# Designing a minibinder for a bacterial PIN domain-containing protein

The target is a bacterial PIN domain-containing protein.

Target sequence: MSGGVVLDAGAFIALERRSEKMAVLARRFARSKTPLVTSAGVVAQVWRSGGRRQVPVAFLLARTEVIDLSAQVARTLGLMLAASGASDAIDAHVALLARERGWPVLTSDPADLHAIDATLTVERI

Starting minibinder: EEELSLSDKIIYFRLLFEGGERAAEKFFELMDVPEEDREEFRAIYEAYVKLRESGLSEEDFDSAADALAERFFSVLERDEERR

Here is the predicted structure of the unmutated complex.
Amino acid sequence: MSGGVVLDAGAFIALERRSEKMAVLARRFARSKTPLVTSAGVVAQVWRSGGRRQVPVAFLLARTEVIDLSAQVARTLGLMLAASGASDAIDAHVALLARERGWPVLTSDPADLHAIDATLTVERI
Amino acid sequence: EEELSLSDKIIYFRLLFEGGERAAEKFFELMDVPEEDREEFRAIYEAYVKLRESGLSEEDFDSAADALAERFFSVLERDEERR
């Protein structure tokens, strides 16, 4: 595996909830030194207090490159939403990151991502 | 309220420290770790790096790394209790 993985909010939530599938994936990422990327918008969806319950989220987030949602990126997301008929700008940002890199997305919600870009490779968690 | 299992702690420890010093420092900032505890975490990180460079078998490396993970979580859990 030479590529990386884009993380949706579901990946962080799955670790928070002690998903065994996500734990297995996290071990794989550590061993293979897989690059991990997410949207700053995803951080807004998942980060709350940083308390004890969110320790797993902090571990994953610290290991993940967070990509800002700049004004220029936001305009691109608007065009993607217009073209697809979708409405979730954060899903669009995740899709864009995956498209730009040719990387799969880890998500609890493959249909939402495929609504924006049906060509994406998604891994359901 | 679910507590982290030992196996989860080991996974998270390795996920973090395989990300290098930058990942470790981001974690300290996210968790608002006190500076005196950050010094101990950095020592654990340096021990992990030396362990990774040691040429141990996978089994011996895993065992030693698990001991470092337990040490790391001992400090982290102490900090959480003081909040």
């Amino acid at each position: 595996m030479s590529g990386g993985v884009v993380l949706d909010a579901g990946a962080f939530i799955a670790l928070e909830r002690r998903s065994e599938k996500m734990a297995v994936l996290a071990r794989r990422f550590a061993r293979s030194k897989t690059p991990l990327v997410t949207s700053a918008g995803v951080v807004a969806q998942v980060w709350r207090s940083g308390g004890r319950r969110q320790v797993p989220v902090a571990f994953l987030l610290a290991r993940t490159e967070v990509i800002d949602l700049s004004a220029q990126v936001a305009r691109t997301l608007g065009l993607m939403l217009a073209a697809s008929g979708a409405s979730d700008a954060i899903d669009a940002h995740v899709a864009l990151l995956a498209r730009e890199r040719g990387w799969p997305v880890l998500t609890s919600d493959p249909a939402d991502l495929h609504a924006i870009d049906a060509t994406l490779t998604v891994e359901r968690i | 309220e679910e507590e982290l299992s030992l196996s989860d702690k080991i996974i998270y420890f390795r996920l973090l420290f395989e990300g290098g010093e930058r990942a470790a420092e981001k974690f300290f900032e996210l968790m608002d770790v006190p500076e005196e505890d950050r010094e101990e975490f950095r020592a654990i990180y340096e021990a992990y790096v030396k362990l990774r460079e040691s040429g141990l078998s996978e089994e011996d490396f895993d065992s030693a790394a698990d001991a470092l993970a337990e040490r790391f979580f001992s400090v982290l859990e102490r900090d959480e209790e003081r909040r």

Every structure and binding outcome here comes from prediction, not measurement.

## Methionine in place of Ala23, leucine in place of Lys26, tryptophan in place of Phe27

These changes all sit in the binder's second helix. Ala23 grazes target Ala62 and Arg63, Lys26 touches Ala62 and hydrogen-bonds to the backbone of Leu61 and Thr64, and Phe27 rests on Ala58, Phe59 and Ala62.

The predicted verdict on binding is much worse than for the starting design. No reliable bound structure emerges. Crowding or lost hydrogen bonds could be responsible, but no single change can be blamed.

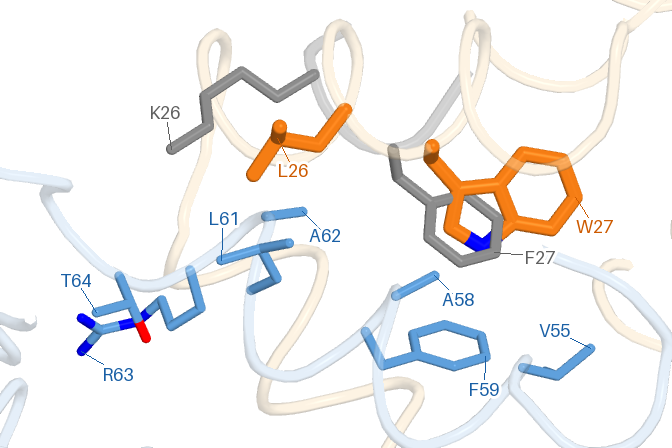
Leu26 and Trp27 overlaid on the earlier pose near target Ala58, Phe59 and Ala62, with old side chains gray, new ones orange and target residues blue. These views use one predicted model apiece and draw its polar contacts as dashes; the text goes by what most predictions agree on, which may be fewer bonds.

## Valine in place of Ala24

Ala24, also in the binder's second helix, has no consistent contact with the target.

Think of this change as a large upgrade to predicted binding, and the design becomes the current lead. Val24 makes no consistent contact either, so the interface offers no explanation. The larger side chain may improve packing within the binder.

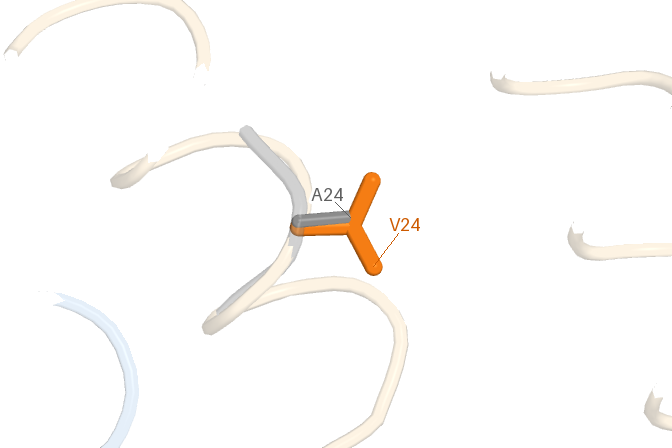
Valine in place of Ala24, with no target residue near enough to draw.

## Tryptophan in place of Phe72

Phe72, in the binder's fourth helix, lies against target Phe59.

The tryptophan form is predicted to grip about as tightly as the current lead, which stays. Trp72 only brushes Phe59. Binder Met31 picks up target Gly51 and Arg52, while binder Glu80 loses its salt bridge to Arg52, so gains and losses may cancel.

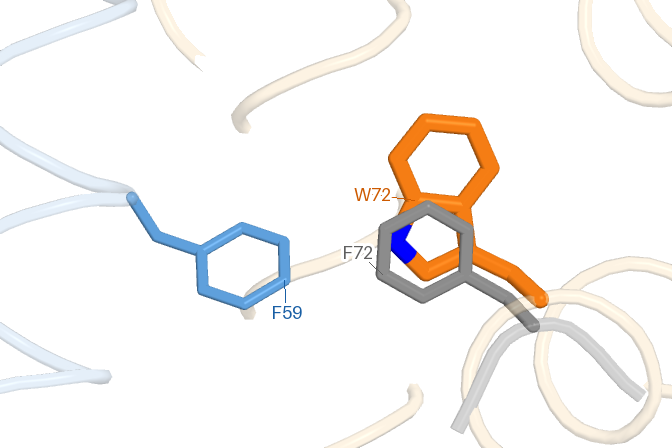
Tryptophan in place of Phe72, beside target Phe59.

## Lysine in place of Phe27

Binder Phe27 covers the hydrophobic patch formed by target Ala58, Phe59 and Ala62.

A check on predicted affinity shows it sharply down, and the change is dropped. The binder has no dependable placement on the target. Lysine probably costs twice here, removing a broad nonpolar ring and bringing a charge to a surface that cannot pair with it.

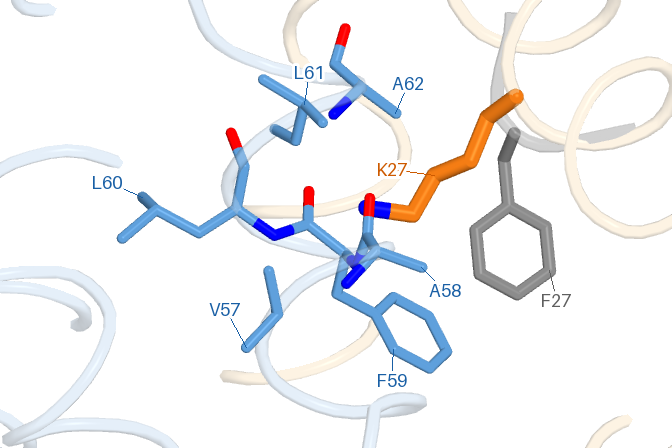
Lys27 overlaid on the earlier pose, near target Ala58, Phe59 and Ala62.

## Tryptophan in place of Glu2

Glu2, in the binder's N-terminal loop, forms a salt bridge and a backbone hydrogen bond with target Arg18.

What this change does, basically, is leave predicted binding as it was, so it is not kept. Trp2 settles against target Arg52 and Val55 instead, apparently trading polar contacts for packing of similar value.

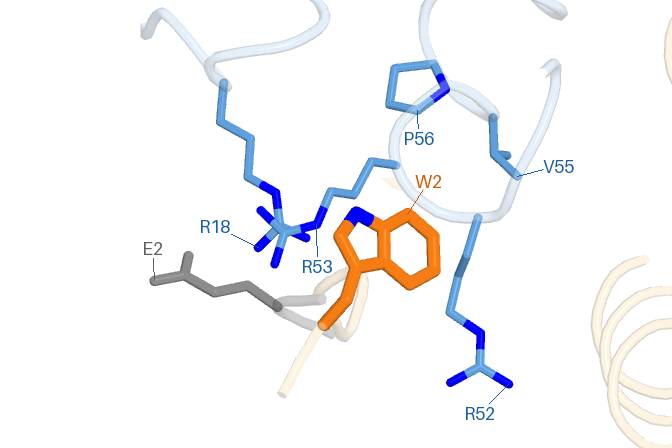
Tryptophan in place of Glu2, with target Arg18, Arg52 and Val55.

## Proline in place of Glu1, glutamate in place of Leu4, arginine in place of Ile11

In the binder's loop, Glu1 pairs with target Arg53, and Leu4 skims Arg18, Val55 and Pro56. Ile11, in the first helix, leans on target Ala23, Ala26 and Arg27.

Relative to the current lead, this combination is predicted to be very detrimental, and it is discarded. Pro1 and Glu4 make no lasting contact, while Arg11 touches target Ala23 and forms a salt bridge with Glu20. Binder Leu15 gains target Ala26 but loses Leu60 and its backbone hydrogen bond to Arg63, and binder Phe27 loses Ala62. That disturbance of the central contacts may outweigh the new salt bridge.

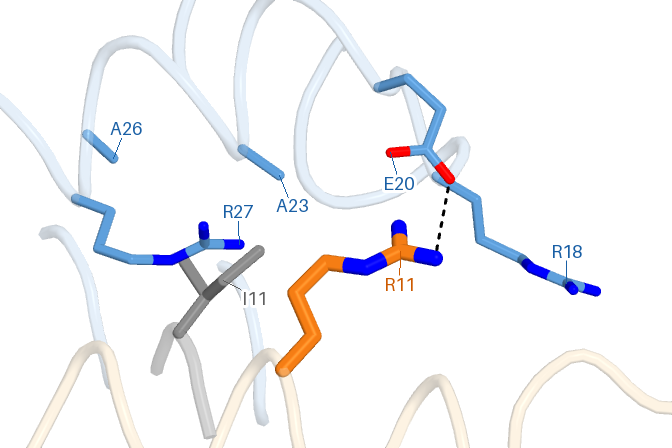
Arginine in place of Ile11, with target Glu20, Ala23, Ala26 and Arg27.

## Glutamate in place of Leu4

This design isolates the change at binder Leu4, with its light contacts to target Arg18, Val55 and Pro56.

The computed verdict on binding is steady, and the current lead stands. Glu4 now forms a salt bridge with Arg18, and binder Met31 gains contacts with target Gly51 and Arg52, to no clear benefit. The previous loss therefore probably involves Pro1, Arg11 or the combination.

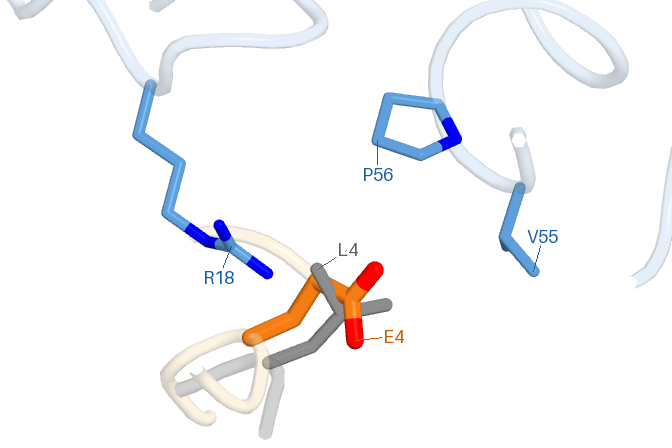
Glutamate in place of Leu4, near target Arg18, Val55 and Pro56.

## Phenylalanine in place of Glu18

Glu18, in the binder's first helix, rests against target Ala30.

Think of phenylalanine here as a major downgrade to predicted binding, and it goes no further. Yet the ring touches more of the target, reaching Ala30, Arg31, Ser32 and Lys33. This largely polar stretch may suit a bulky hydrophobic group poorly, and more contact need not mean a better fit.

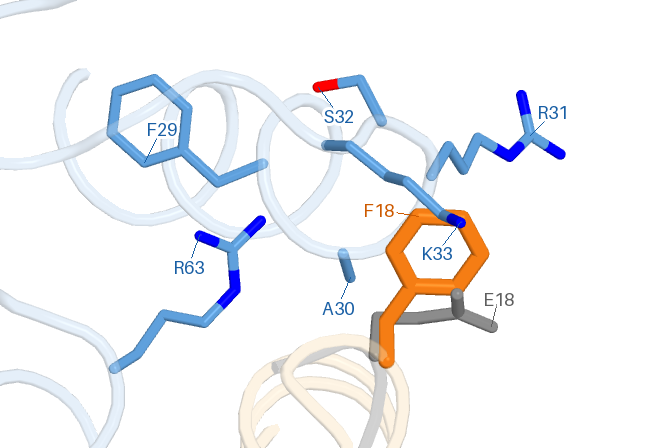
Phenylalanine in place of Glu18, beside target Ala30, Arg31, Ser32 and Lys33.

## Valine in place of Ala23

Binder Ala23 sits just within reach of target Ala62 and Arg63.

The valine form is predicted to grip far less tightly, so alanine stays. Val23 presses more fully on the same residues, perhaps where there is no room for a branched side chain. The earlier design containing Met23 is consistent with a size limit, though it carried other changes.

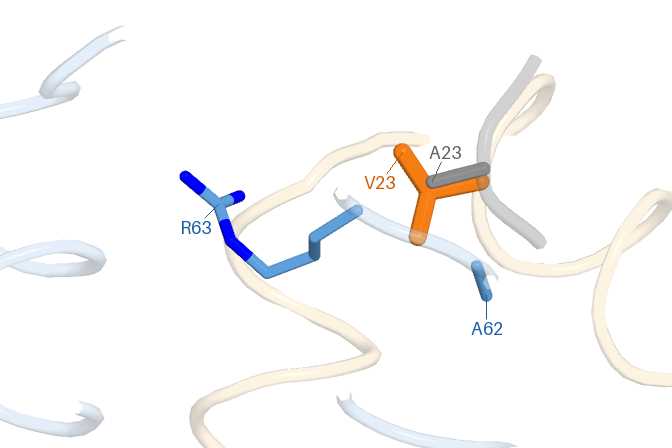
Valine in place of Ala23, against target Ala62 and Arg63.

## Glutamate in place of Asp8

Asp8, in the binder's first helix, makes a salt bridge with target Arg18.

Predicted affinity comes back up, making this design the current lead. Glu8 keeps the salt bridge and also lies against the arginine, though binder Glu18 loses touch with target Ala30. The extra methylene probably lets the same charge meet its partner more comfortably.

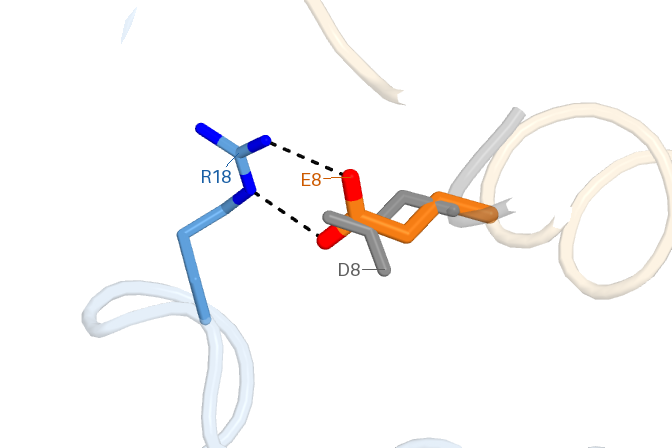
Glutamate in place of Asp8, next to target Arg18.

## Arginine in place of Glu2, tyrosine in place of Glu8, isoleucine in place of Leu15

Binder Glu2 and Glu8 both pair with target Arg18. Binder Leu15 nestles against target Ala30, Leu60 and Arg63, with a backbone hydrogen bond to the last.

What these changes do, basically, is cut predicted binding sharply, and none is kept. Both salt bridges vanish: Arg2 hardly reaches Arg18 or Arg52, while Tyr8 lies on Arg18 and hydrogen-bonds to its backbone. Ile15 keeps the bond to Arg63 but packs against target Ala26 instead, and binder Arg14 ends up near the like-charged target Arg27. Poorer charge matching and altered packing could both contribute.

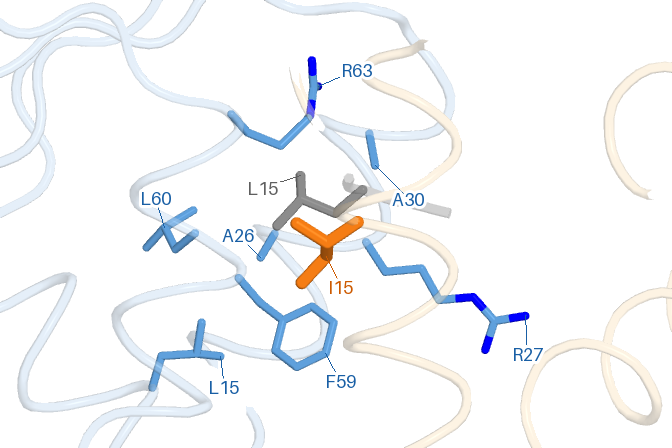
Isoleucine in place of Leu15, with target Ala26, Ala30, Leu60 and Arg63.

## Leucine in place of Glu3, leucine in place of Glu8, glutamate in place of Phe27

Binder Glu3 has a backbone hydrogen bond with target Arg18, and Glu8 a salt bridge. Binder Phe27 occupies the patch around target Phe59.

Against the current lead, this set is expected to be highly detrimental, and it is set aside. The prediction yields no trustworthy complex. A charge at position 27 is a natural suspect given the lysine result, but removing the acids near Arg18 may matter too.

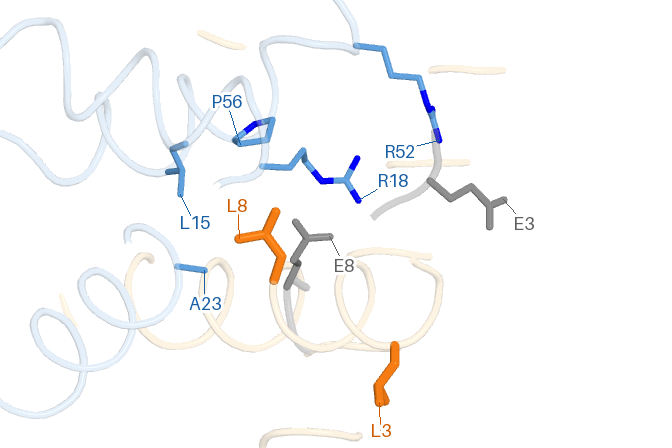
Leu3 and Leu8 overlaid on the earlier pose, near target Arg18.

## Arginine in place of Glu1

In the current lead, binder Glu1 forms a salt bridge with target Arg52.

The predicted verdict on binding is unchanged, so glutamate remains. Arg1 finds no stable partner. A chain end is often mobile and exposed to water, which may be why this salt bridge counts for little.

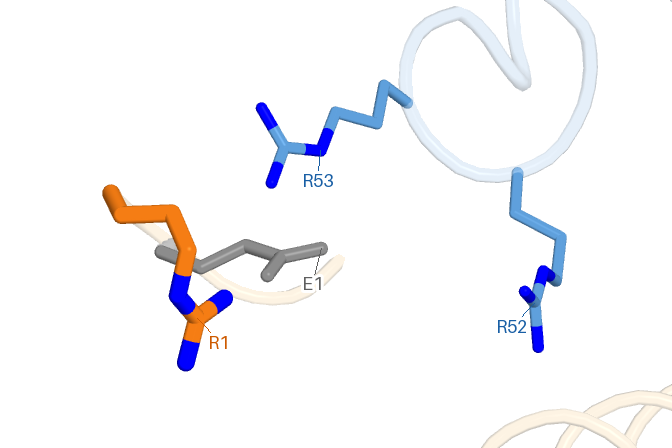
Arginine in place of Glu1, with target Arg52 and Arg53.

## Aspartate in place of Ile11

Binder Ile11 lies across target Ala23, Ala26 and Arg27.

Think of aspartate as a neutral change for predicted binding, and the current lead holds. Asp11 gives up the alanines but touches Arg27 and forms a salt bridge with it, plausibly offsetting the lost packing. Elsewhere, binder Leu4 and Leu76 lose target Arg18 and Phe59, respectively.

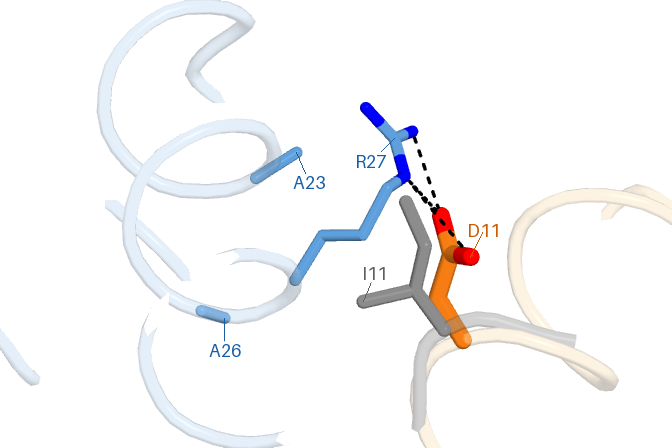
Aspartate in place of Ile11, near target Ala23, Ala26 and Arg27.

## Proline in place of Glu2, serine in place of Glu18, leucine in place of Glu80

Each of these binder glutamates makes a salt bridge in the current lead: Glu2 with target Arg18, Glu18 with Lys33, and Glu80, in the fourth helix, with Arg52.

This form is predicted to grip more tightly and becomes the current lead. Pro2 has a backbone hydrogen bond with Arg18, Ser18 touches target Ala30 and hydrogen-bonds to Arg63, and Leu80 rests on Arg52. Binder Glu1 gains a salt bridge with target Arg53, while binder Leu15 loses Ala30.

Proline may stiffen the loop, serine may fit where phenylalanine was too bulky, and leucine can use arginine's nonpolar stem. The credit cannot be divided among them.

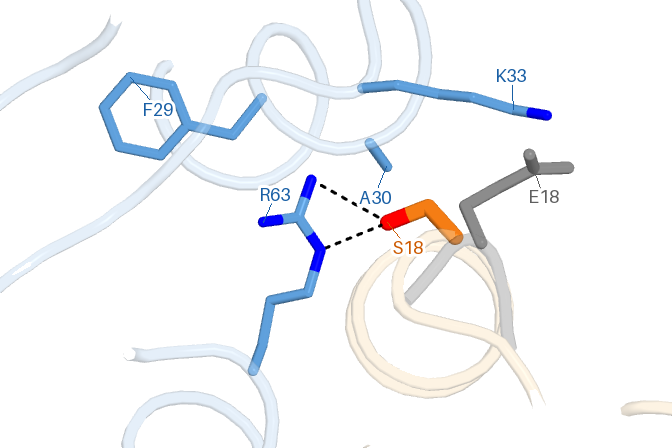
Serine in place of Glu18, with target Ala30, Lys33 and Arg63.

## Tyrosine in place of Glu81

Glu81, near the end of the binder's fourth helix, makes only glancing contact with target Arg52.

Predicted affinity comes back flat, and the change is not adopted. Tyr81 lies against Arg52, but extra packing at this edge seems to add little.

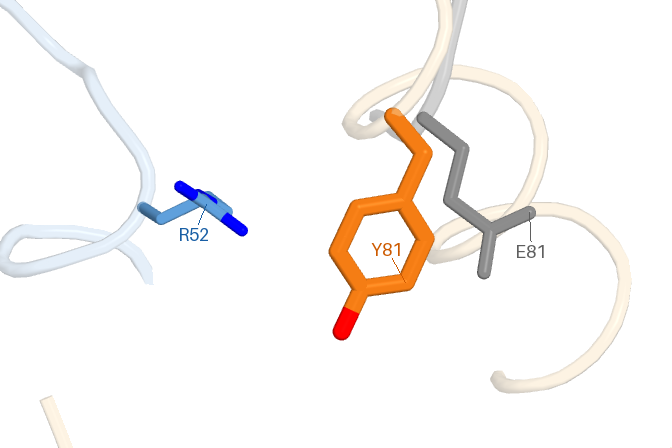
Tyrosine in place of Glu81, beside target Arg52.

## What this target wants from a binder

The best design overall carries Pro2, Glu8, Ser18, Val24 and Leu80. It has a confidently modelled interface and is predicted to bind far better than the starting design.

Final sequence: EPELSLSEKIIYFRLLFSGGERAVEKFFELMDVPEEDREEFRAIYEAYVKLRESGLSEEDFDSAADALAERFFSVLERDLERR

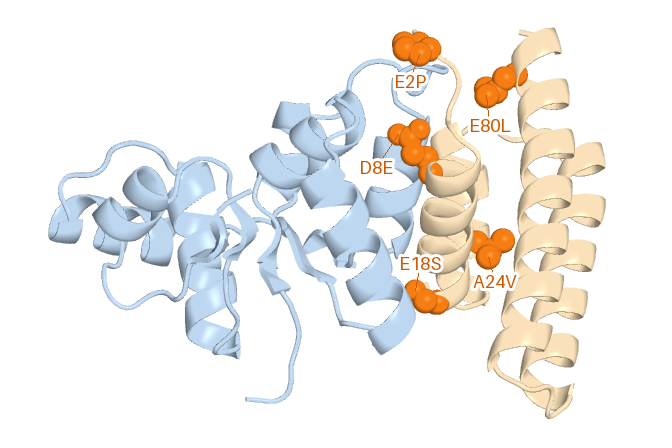
The final complex, with the target pale blue, the binder pale orange and side chains that differ from the start as orange spheres.

The predictions favor a hydrophobic center. Binder Tyr12, Leu16, Phe27, Phe72, Phe73 and Leu76 surround target Phe59, while binder Leu15, Leu30 and Met31 cover the surface nearby, though many of these were never varied. Phenylalanine is the choice at position 27, where every design with a replacement fares much worse.

Around that center, the predictions favor alanine at binder position 23, valine at 24 despite its lack of target contact, and glutamate at 8 to meet target Arg18. Small, polar serine at 18 is supported only in company with Pro2 and Leu80. Positions 1, 2, 4, 11, 72 and 81 each tolerate a substitution without predicted gain.

What the predictions discourage is charge at position 27, extra bulk at 23 and an aromatic ring at 18. Nor do they reward salt bridges for their own sake, even on this arginine-rich surface.